# A nanobody against a thioredoxin-like protein from Haliotis

The starting design was a nanobody that laid its CDR3 loop along surface loops of the target, a thioredoxin-like protein from Haliotis. All structures and binding effects described here were computed, not measured.

Target sequence: MRHVRTRVDFDESLAVNHGKLVVVDFYRDGCPACKEMTPFLEFLSKDFMYRDIVFLKVNVDVNQETATACNVTFLPTFKFYRSRREVDQIEGADQSQLVAKIQKHM

Starting nanobody: EVQLVESGGGLVQPGGSLRLSCTASGMVTNIEEMGWYRQAPGNQRELAATITSGGTLNYADSVKGRFTISRDKNTVYLQMNSLKPEDTAVYYCHLDMDISPHLTKFYWGQGTQVTVSS

Backbone model:
Amino acid sequence: MRHVRTRVDFDESLAVNHGKLVVVDFYRDGCPACKEMTPFLEFLSKDFMYRDIVFLKVNVDVNQETATACNVTFLPTFKFYRSRREVDQIEGADQSQLVAKIQKHM
Amino acid sequence: EVQLVESGGGLVQPGGSLRLSCTASGMVTNIEEMGWYRQAPGNQRELAATITSGGTLNYADSVKGRFTISRDKNTVYLQMNSLKPEDTAVYYCHLDMDISPHLTKFYWGQGTQVTVSS
């Protein structure tokens, strides 16, 4: 999974993946609920079923500008983008909901 | 809604001391962590010092032995001693509140400038 460290890199990542579903995990290193989701997201990113989905990670402490621009105030937050537009989100660690929303938008 | 009110920044000579404080007000519940992150010009925001609800202290290696964090209820303090020019930064108060085992809400203060210059 690709870590996005700046606002510019985030905007570019959405641009180059135009037409693909982009799933962004907003997290913090010390957040227990975020740590719960990391191995699950890694598993999804390697699954052939989801090969056309782009998975990005944003550490809200490292890339604060992106977290602010996306109005992230809860952790973990998963945001779903298509063609630079947010199409859905999840606030909180819920593996079943993450899969359901991926399947909804894929 | 929660608001973070920071104070204690300013200009100090190398070797000097400052004491930062930050008070969380409003609907504050289940504080998991409070403390400060700092951001120098041209750099990313980085941890300076935090204290968890369980009393665990986390310090950046660059400040260990010089900075001391403590907390009294909804107020967190950072005693900064032996200040160096490289400590010059905006210091942002940080608050994590546990909403549930699966959801954390976090807040940032507006920042307070610390300048260490001869």

Numbering runs sequentially along each chain, without an antibody scheme. In CDR3, the backbones of H102, T104 and F106 hydrogen-bonded to those of target A93, L75 and T73, respectively. Binder L103 and K105 lay against target F74, while binder H94 and D96 engaged target R28. From the framework, Y37, Q44 and R45 reached target D61, R5 and Q64.

Each step changed the best design so far, called the reference, and was compared with it.

## Step 1: H94I/H102Y/L103Y/F106Y

H94I/H102Y/L103Y/F106Y was predicted to be detrimental to binding. These CDR3 changes removed the histidines that hydrogen-bonded to target R28 and E36, and put tyrosines at two packing positions. The variant could not be placed reliably on the target, so no single change could be blamed.

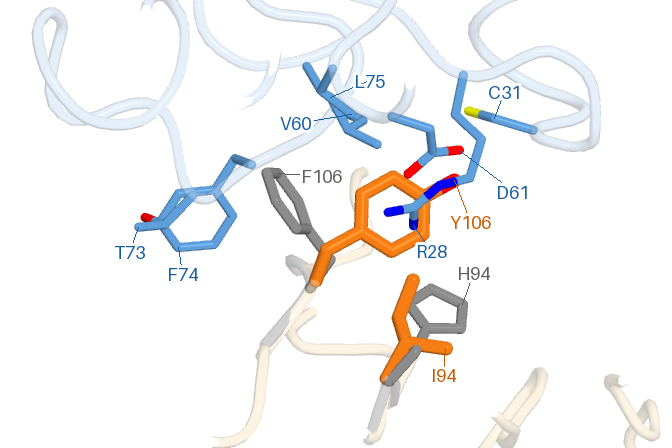
F106Y and H94I laid onto the earlier pose near target R28, V60 and L75, with old side chains gray, new ones orange and target residues blue. Here and below, any dashes link polar atoms that lie close in one sampled model; the discussion ignores those that don't recur across predictions.

## Step 2: F106M

Variant F106M showed a large gain in predicted affinity and became the reference. Methionine kept the backbone bond to target T73 and the packing on V72, T73 and L75, but traded target V60 for R28. A flexible chain probably fitted here better than a rigid ring. Binder R45 also gained a backbone hydrogen bond with target Q64.

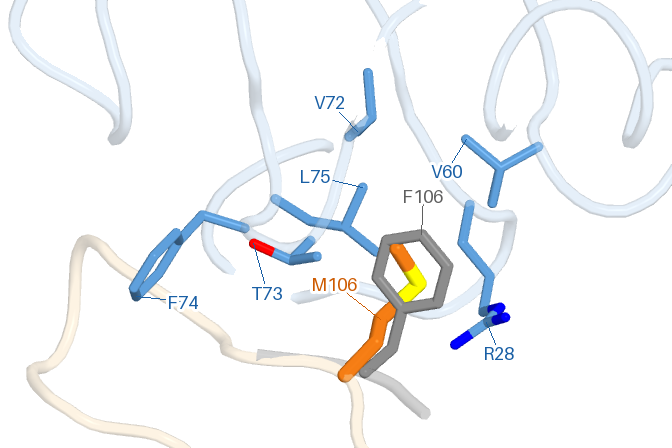
F106M among target R28, V60, V72, T73 and L75.

## Step 3: M106L

Were the binder to take on M106L, the expected result would be a large loss of binding. Leucine held on to target T73 and L75 but no longer packed on R28 or V72, and binder R45 lost its new bond. Both side chains are hydrophobic, so methionine's longer, unbranched shape seemed to be what mattered.

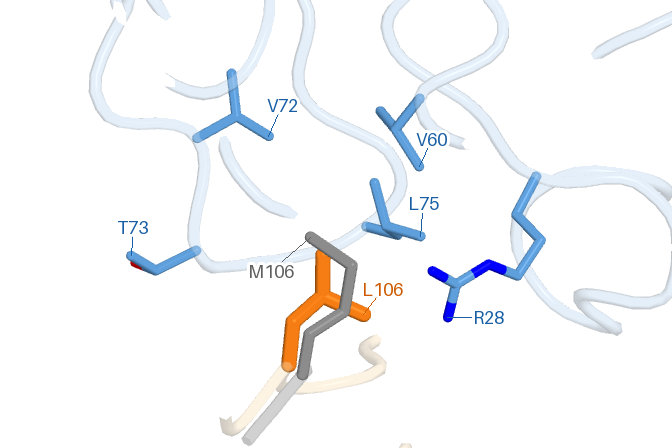
M106L beside target R28, V72, T73 and L75.

## Step 4: P101Y/L103W/T104M/M106I

For P101Y/L103W/T104M/M106I, the computed binding outlook was strongly negative. The changes put large rings at the CDR3 tip, lengthened residue 104 opposite target L75, and replaced the methionine with a branched residue. No trustworthy complex emerged to show which mattered.

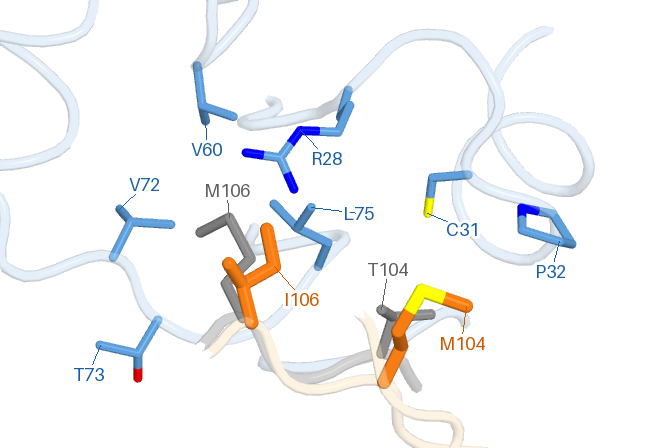
M106I and T104M laid onto the earlier pose near target C31, V72, T73 and L75.

## Step 5: E32S/D96L/K105Y/M106V

Carrying E32S/D96L/K105Y/M106V, the binder was predicted to bind far worse than the reference. In the reference, CDR1 residue E32 had rested on target P32, D96 had paired with target R28, and K105 had lain on target F74. The variant's placement was uncertain, though valine's short reach at 106 was a plausible contributor.

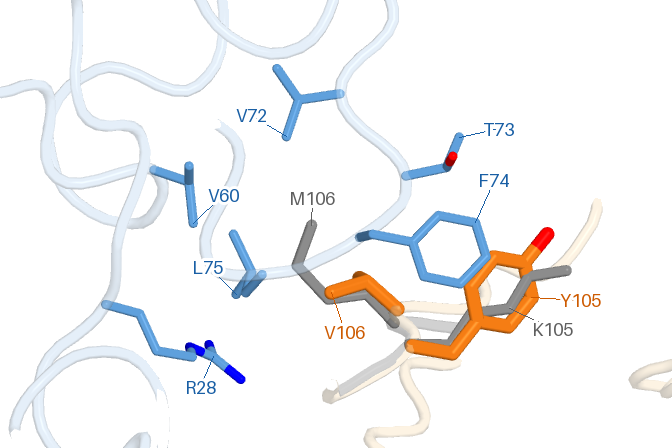
M106V and K105Y near target R28, V72, F74 and L75.

## Step 6: L103F

In the model, L103F seemed to strongly disfavor complex formation. Leucine had packed against target F74 and E91, and this change alone left the binder without a dependable pose. A broad, rigid ring may have been hard to accommodate there.

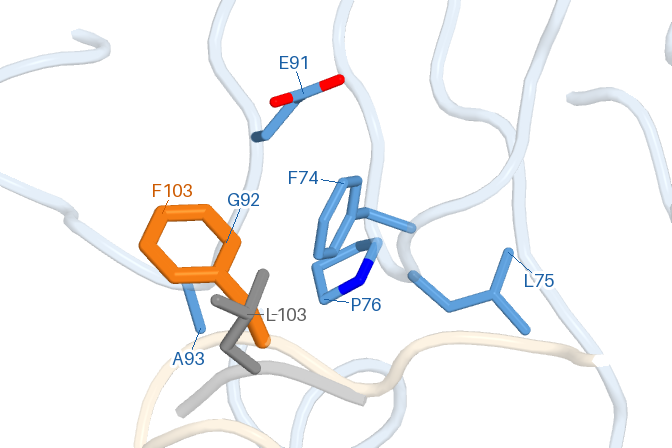
L103F laid onto the earlier pose near target F74, E91 and G92.

## Step 7: E32M

E32M was likely detrimental to binding, by prediction. Methionine packed on target P32 just as glutamate had, so the contacts did not explain the loss. Making this CDR1 position hydrophobic brought no new partner.

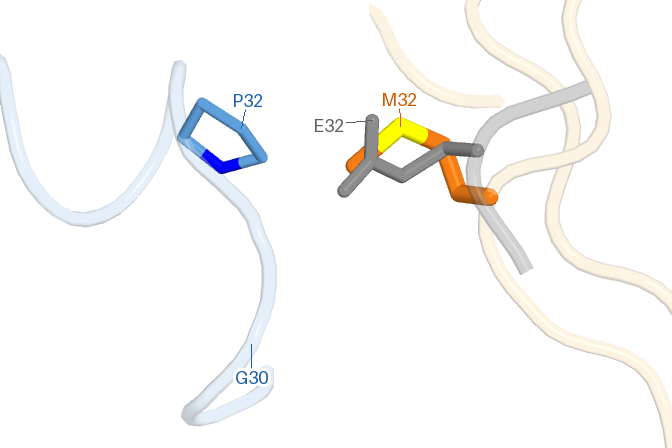
E32M beside target G30 and P32.

## Step 8: H94N/D96I/P101Y/L103F

Variant H94N/D96I/P101Y/L103F showed a large loss in computed affinity. Binder residues 94 and 96 gave up their polar bonds to target R28, although binder E33 formed a salt bridge with it. Y101 packed on target E36, while binder H102 lost its bond to that residue. F103 met target F74 and G92 but not E91, and having been unfavorable alone, it was a reasonable suspect.

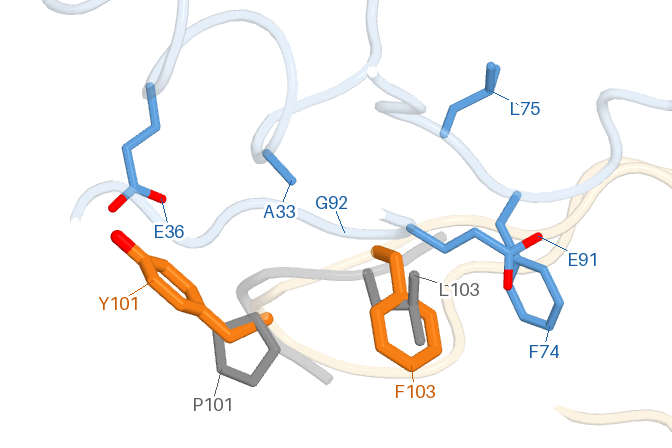
L103F and P101Y near target A33, E36, F74 and G92.

## Step 9: L103I

With L103I, the expected result was essentially no change in binding, and leucine was retained. Isoleucine kept the packing on target F74 and E91 and added G92. The site apparently accepted either branching pattern at this size.

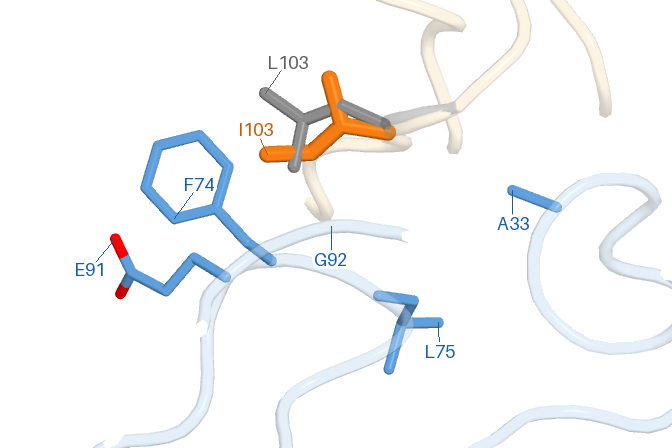
L103I against target F74, E91 and G92.

## Step 10: E32D/H102V/T104F/K105Y

The predicted outlook for E32D/H102V/T104F/K105Y was strongly negative. Besides shortening the CDR1 acid, the changes put a branched residue and two rings into the stretch that ran along target A93, L75 and F74. The model found no convincing arrangement, leaving the cause open.

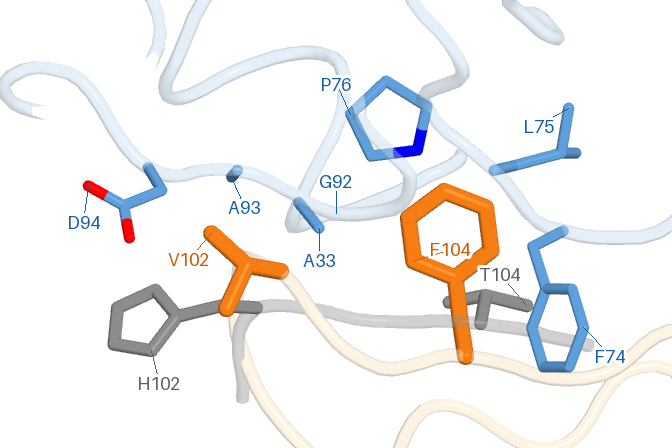
H102V and T104F laid onto the earlier pose near target L75, G92 and A93.

## Step 11: L103S

Carrying L103S, the binder was expected to bind far worse than the reference. Serine only grazed target F74 and its neighbors, and lost the packing on E91. Together with steps 6 and 9, this suggested that position 103 needed enough carbon chain to cover that surface, without an aromatic ring.

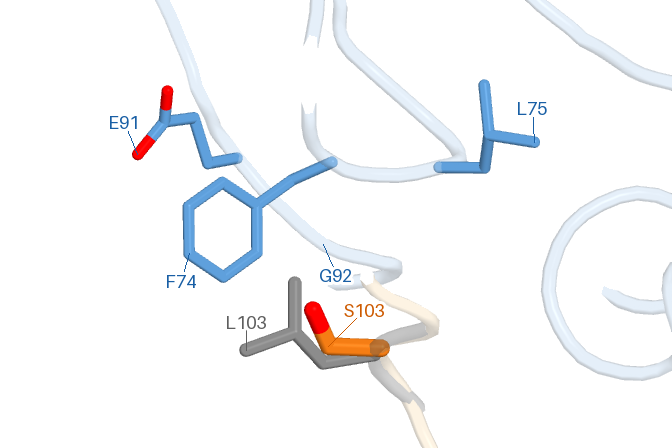
L103S near target F74, L75, E91 and G92.

## Step 12: H102F

H102F seemed to leave predicted complex formation about the same, and histidine stayed. Phenylalanine lost the hydrogen bond to target E36 but kept both the backbone bond and the packing with A93. The E36 bond therefore looked dispensable, as exposed polar contacts competing with water often are.

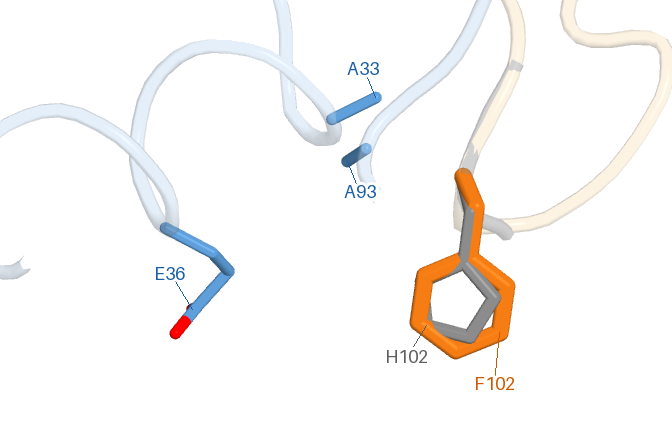
H102F near target A33, E36 and A93.

## Step 13: D96A/L103R/T104L/K105R

D96A/L103R/T104L/K105R was predicted to benefit binding and became the reference. L104 kept the backbone bond to target L75 and added packing on L75 and C31, a hydrophobic patch suited to leucine. R103 covered target F74, E91 and G92, presumably using its long carbon stem, and R105 stayed on F74.

The gain came although A96 gave up the salt bridge to target R28 and binder Y37 stopped packing on target D61. No change was tested alone, so the credit belonged to the set.

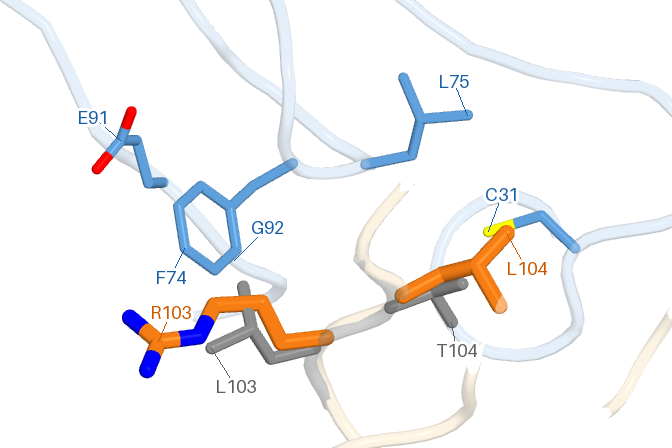
L103R and T104L against target C31, F74, L75, E91 and G92.

## Step 14: H94F

Variant H94F showed no appreciable change in computed affinity and was not adopted. Phenylalanine packed on target R28 where histidine had hydrogen-bonded, and binder E33 formed a salt bridge with that arginine. Binder Q44 and R45 lost contacts with target Q64, so gains and losses may have cancelled.

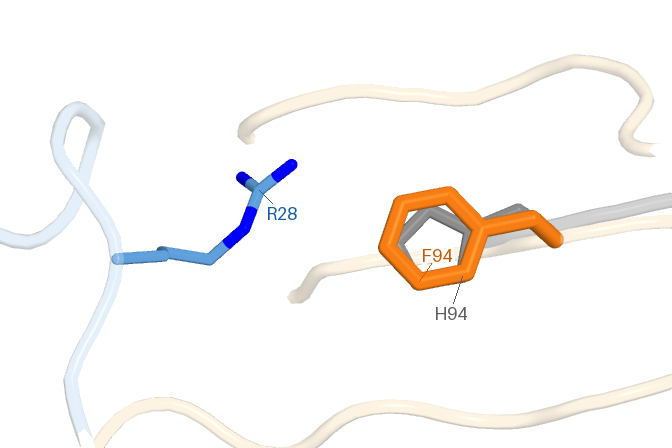
H94F beside target R28.

## Step 15: E32R/E33S/R103G/L104F

Were the binder to take on E32R/E33S/R103G/L104F, a large loss of binding would be expected. In CDR1, R32 bonded to the backbone of target G30, while S33 made no lasting contact. F104 kept leucine's partners, and R105 gained bonds to target T73 and E91. Glycine, however, left target F74 barely touched by residue 103. That echoed L103S and was a likely cause, though it was not isolated.

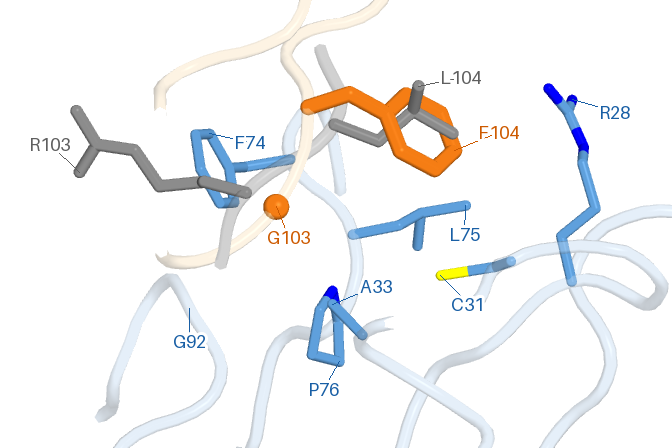
L104F and R103G near target C31, F74, L75 and P76.

## Step 16: E32N

For E32N, the predicted outlook was strongly positive, and the variant became the reference. Glutamate had only brushed target G30, whereas asparagine hydrogen-bonded to its backbone. A short, neutral amide can donate a hydrogen to a backbone carbonyl, which a carboxylate cannot. Binder E33 also paired with target R28 and binder Y37 packed on target D61 again, although binder R45 lost its backbone bond with target Q64.

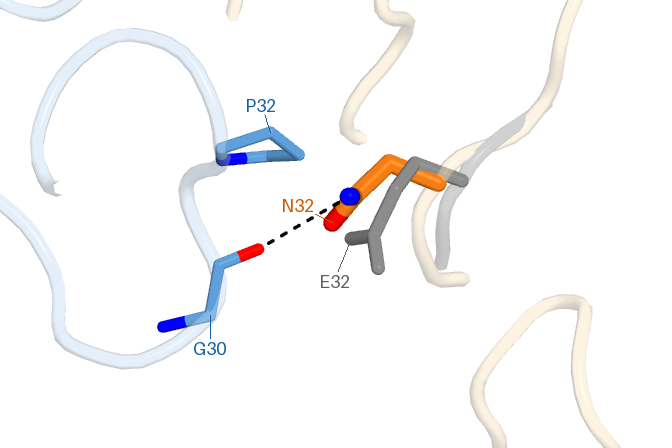
E32N beside target G30 and P32.

## Step 17: N32D

Carrying N32D, the binder was predicted to bind worse than the reference. Aspartate held no stable contact with the target, and binder L104 slipped off target C31. Because aspartate and asparagine are nearly the same size, the comparison pointed to the amide's chemistry as the useful feature.

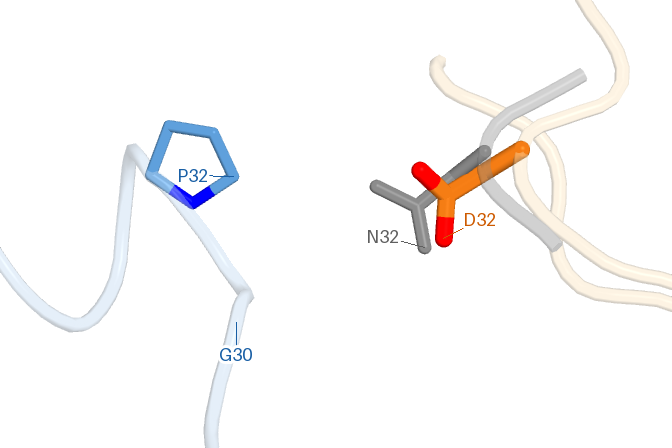
N32D beside target G30 and P32.

## Step 18: D98N/I99R/P101A/L104A

In the model, D98N/I99R/P101A/L104A seemed to strongly disfavor complex formation. Binder D98 and P101 had been peripheral, but I99 had packed on target F74, and L104 on target C31 and L75. Losing that hydrophobic cover may have mattered, but the pose was too uncertain to tell.

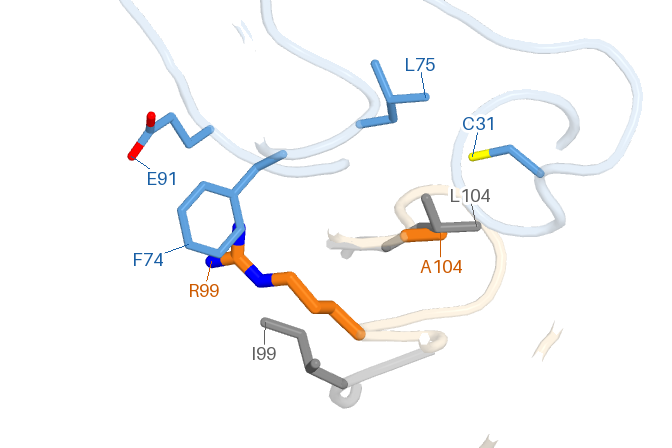
L104A and I99R laid onto the earlier pose near target C31, F74 and L75.

## Step 19: N32R/I99L/R103K/R105V

N32R/I99L/R103K/R105V was predicted to be detrimental to binding. The three CDR3 replacements kept their packing partners, including target F74. R32, however, rested on target P32 without bonding to G30, while binder E33 and Y37 lost their contacts with target R28 and D61. This largely undid the contacts gained in step 16, making N32R a suspect, though an unproven one.

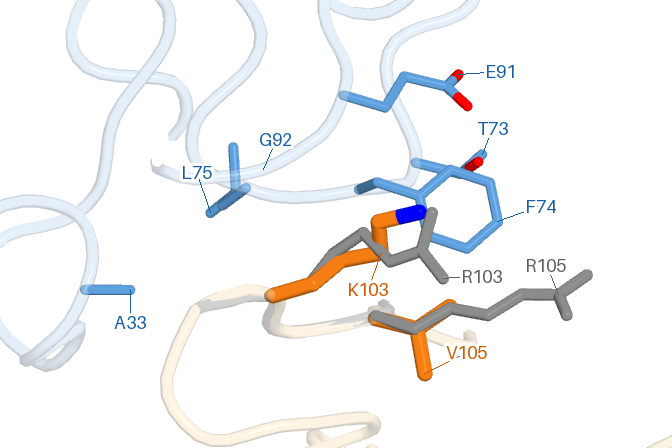
R103K and R105V near target T73, F74, E91 and G92.

## The final design

The best design was the reference from step 16, carrying E32N/D96A/L103R/T104L/K105R/F106M. Its interface was modelled with confidence, and it was predicted to bind far better than the start.

Final nanobody: EVQLVESGGGLVQPGGSLRLSCTASGMVTNINEMGWYRQAPGNQRELAATITSGGTLNYADSVKGRFTISRDKNTVYLQMNSLKPEDTAVYYCHLAMDISPHRLRMYWGQGTQVTVSS

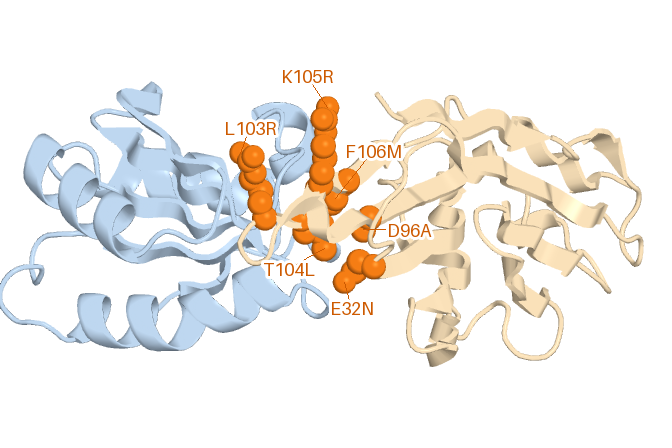
The whole final complex, with the target pale blue, the binder pale orange and side chains that differ from the start as orange spheres.

## What this target wants from a binder

The predictions favored a CDR3 whose backbone bonded to target A93, L75 and T73 through binder positions 102, 104 and 106. At 106, they preferred long, flexible methionine to phenylalanine or leucine. At 103, they accepted leucine, isoleucine or, within a set of changes, arginine across target F74 and E91. Leucine at 104 covered target C31 and L75, while binder I99 and R105 lay on target F74, though none of these three was tested alone.

In CDR1, the predictions favored asparagine at 32, bonded to the backbone of target G30. Binder E33, Y37 and H94 surrounded target R28, and framework Q44 and R45 met the loop and helix around target Q64. Positions 94 and 102 each tolerated histidine or phenylalanine, and the starting salt bridge from 96 could be spared in the set that removed it.

The choices to avoid, by prediction, were a very small or aromatic residue at 103, a branched residue at 106, and an acid or methionine at 32. Every variant that added several aromatic rings to CDR3 at once also lost predicted affinity.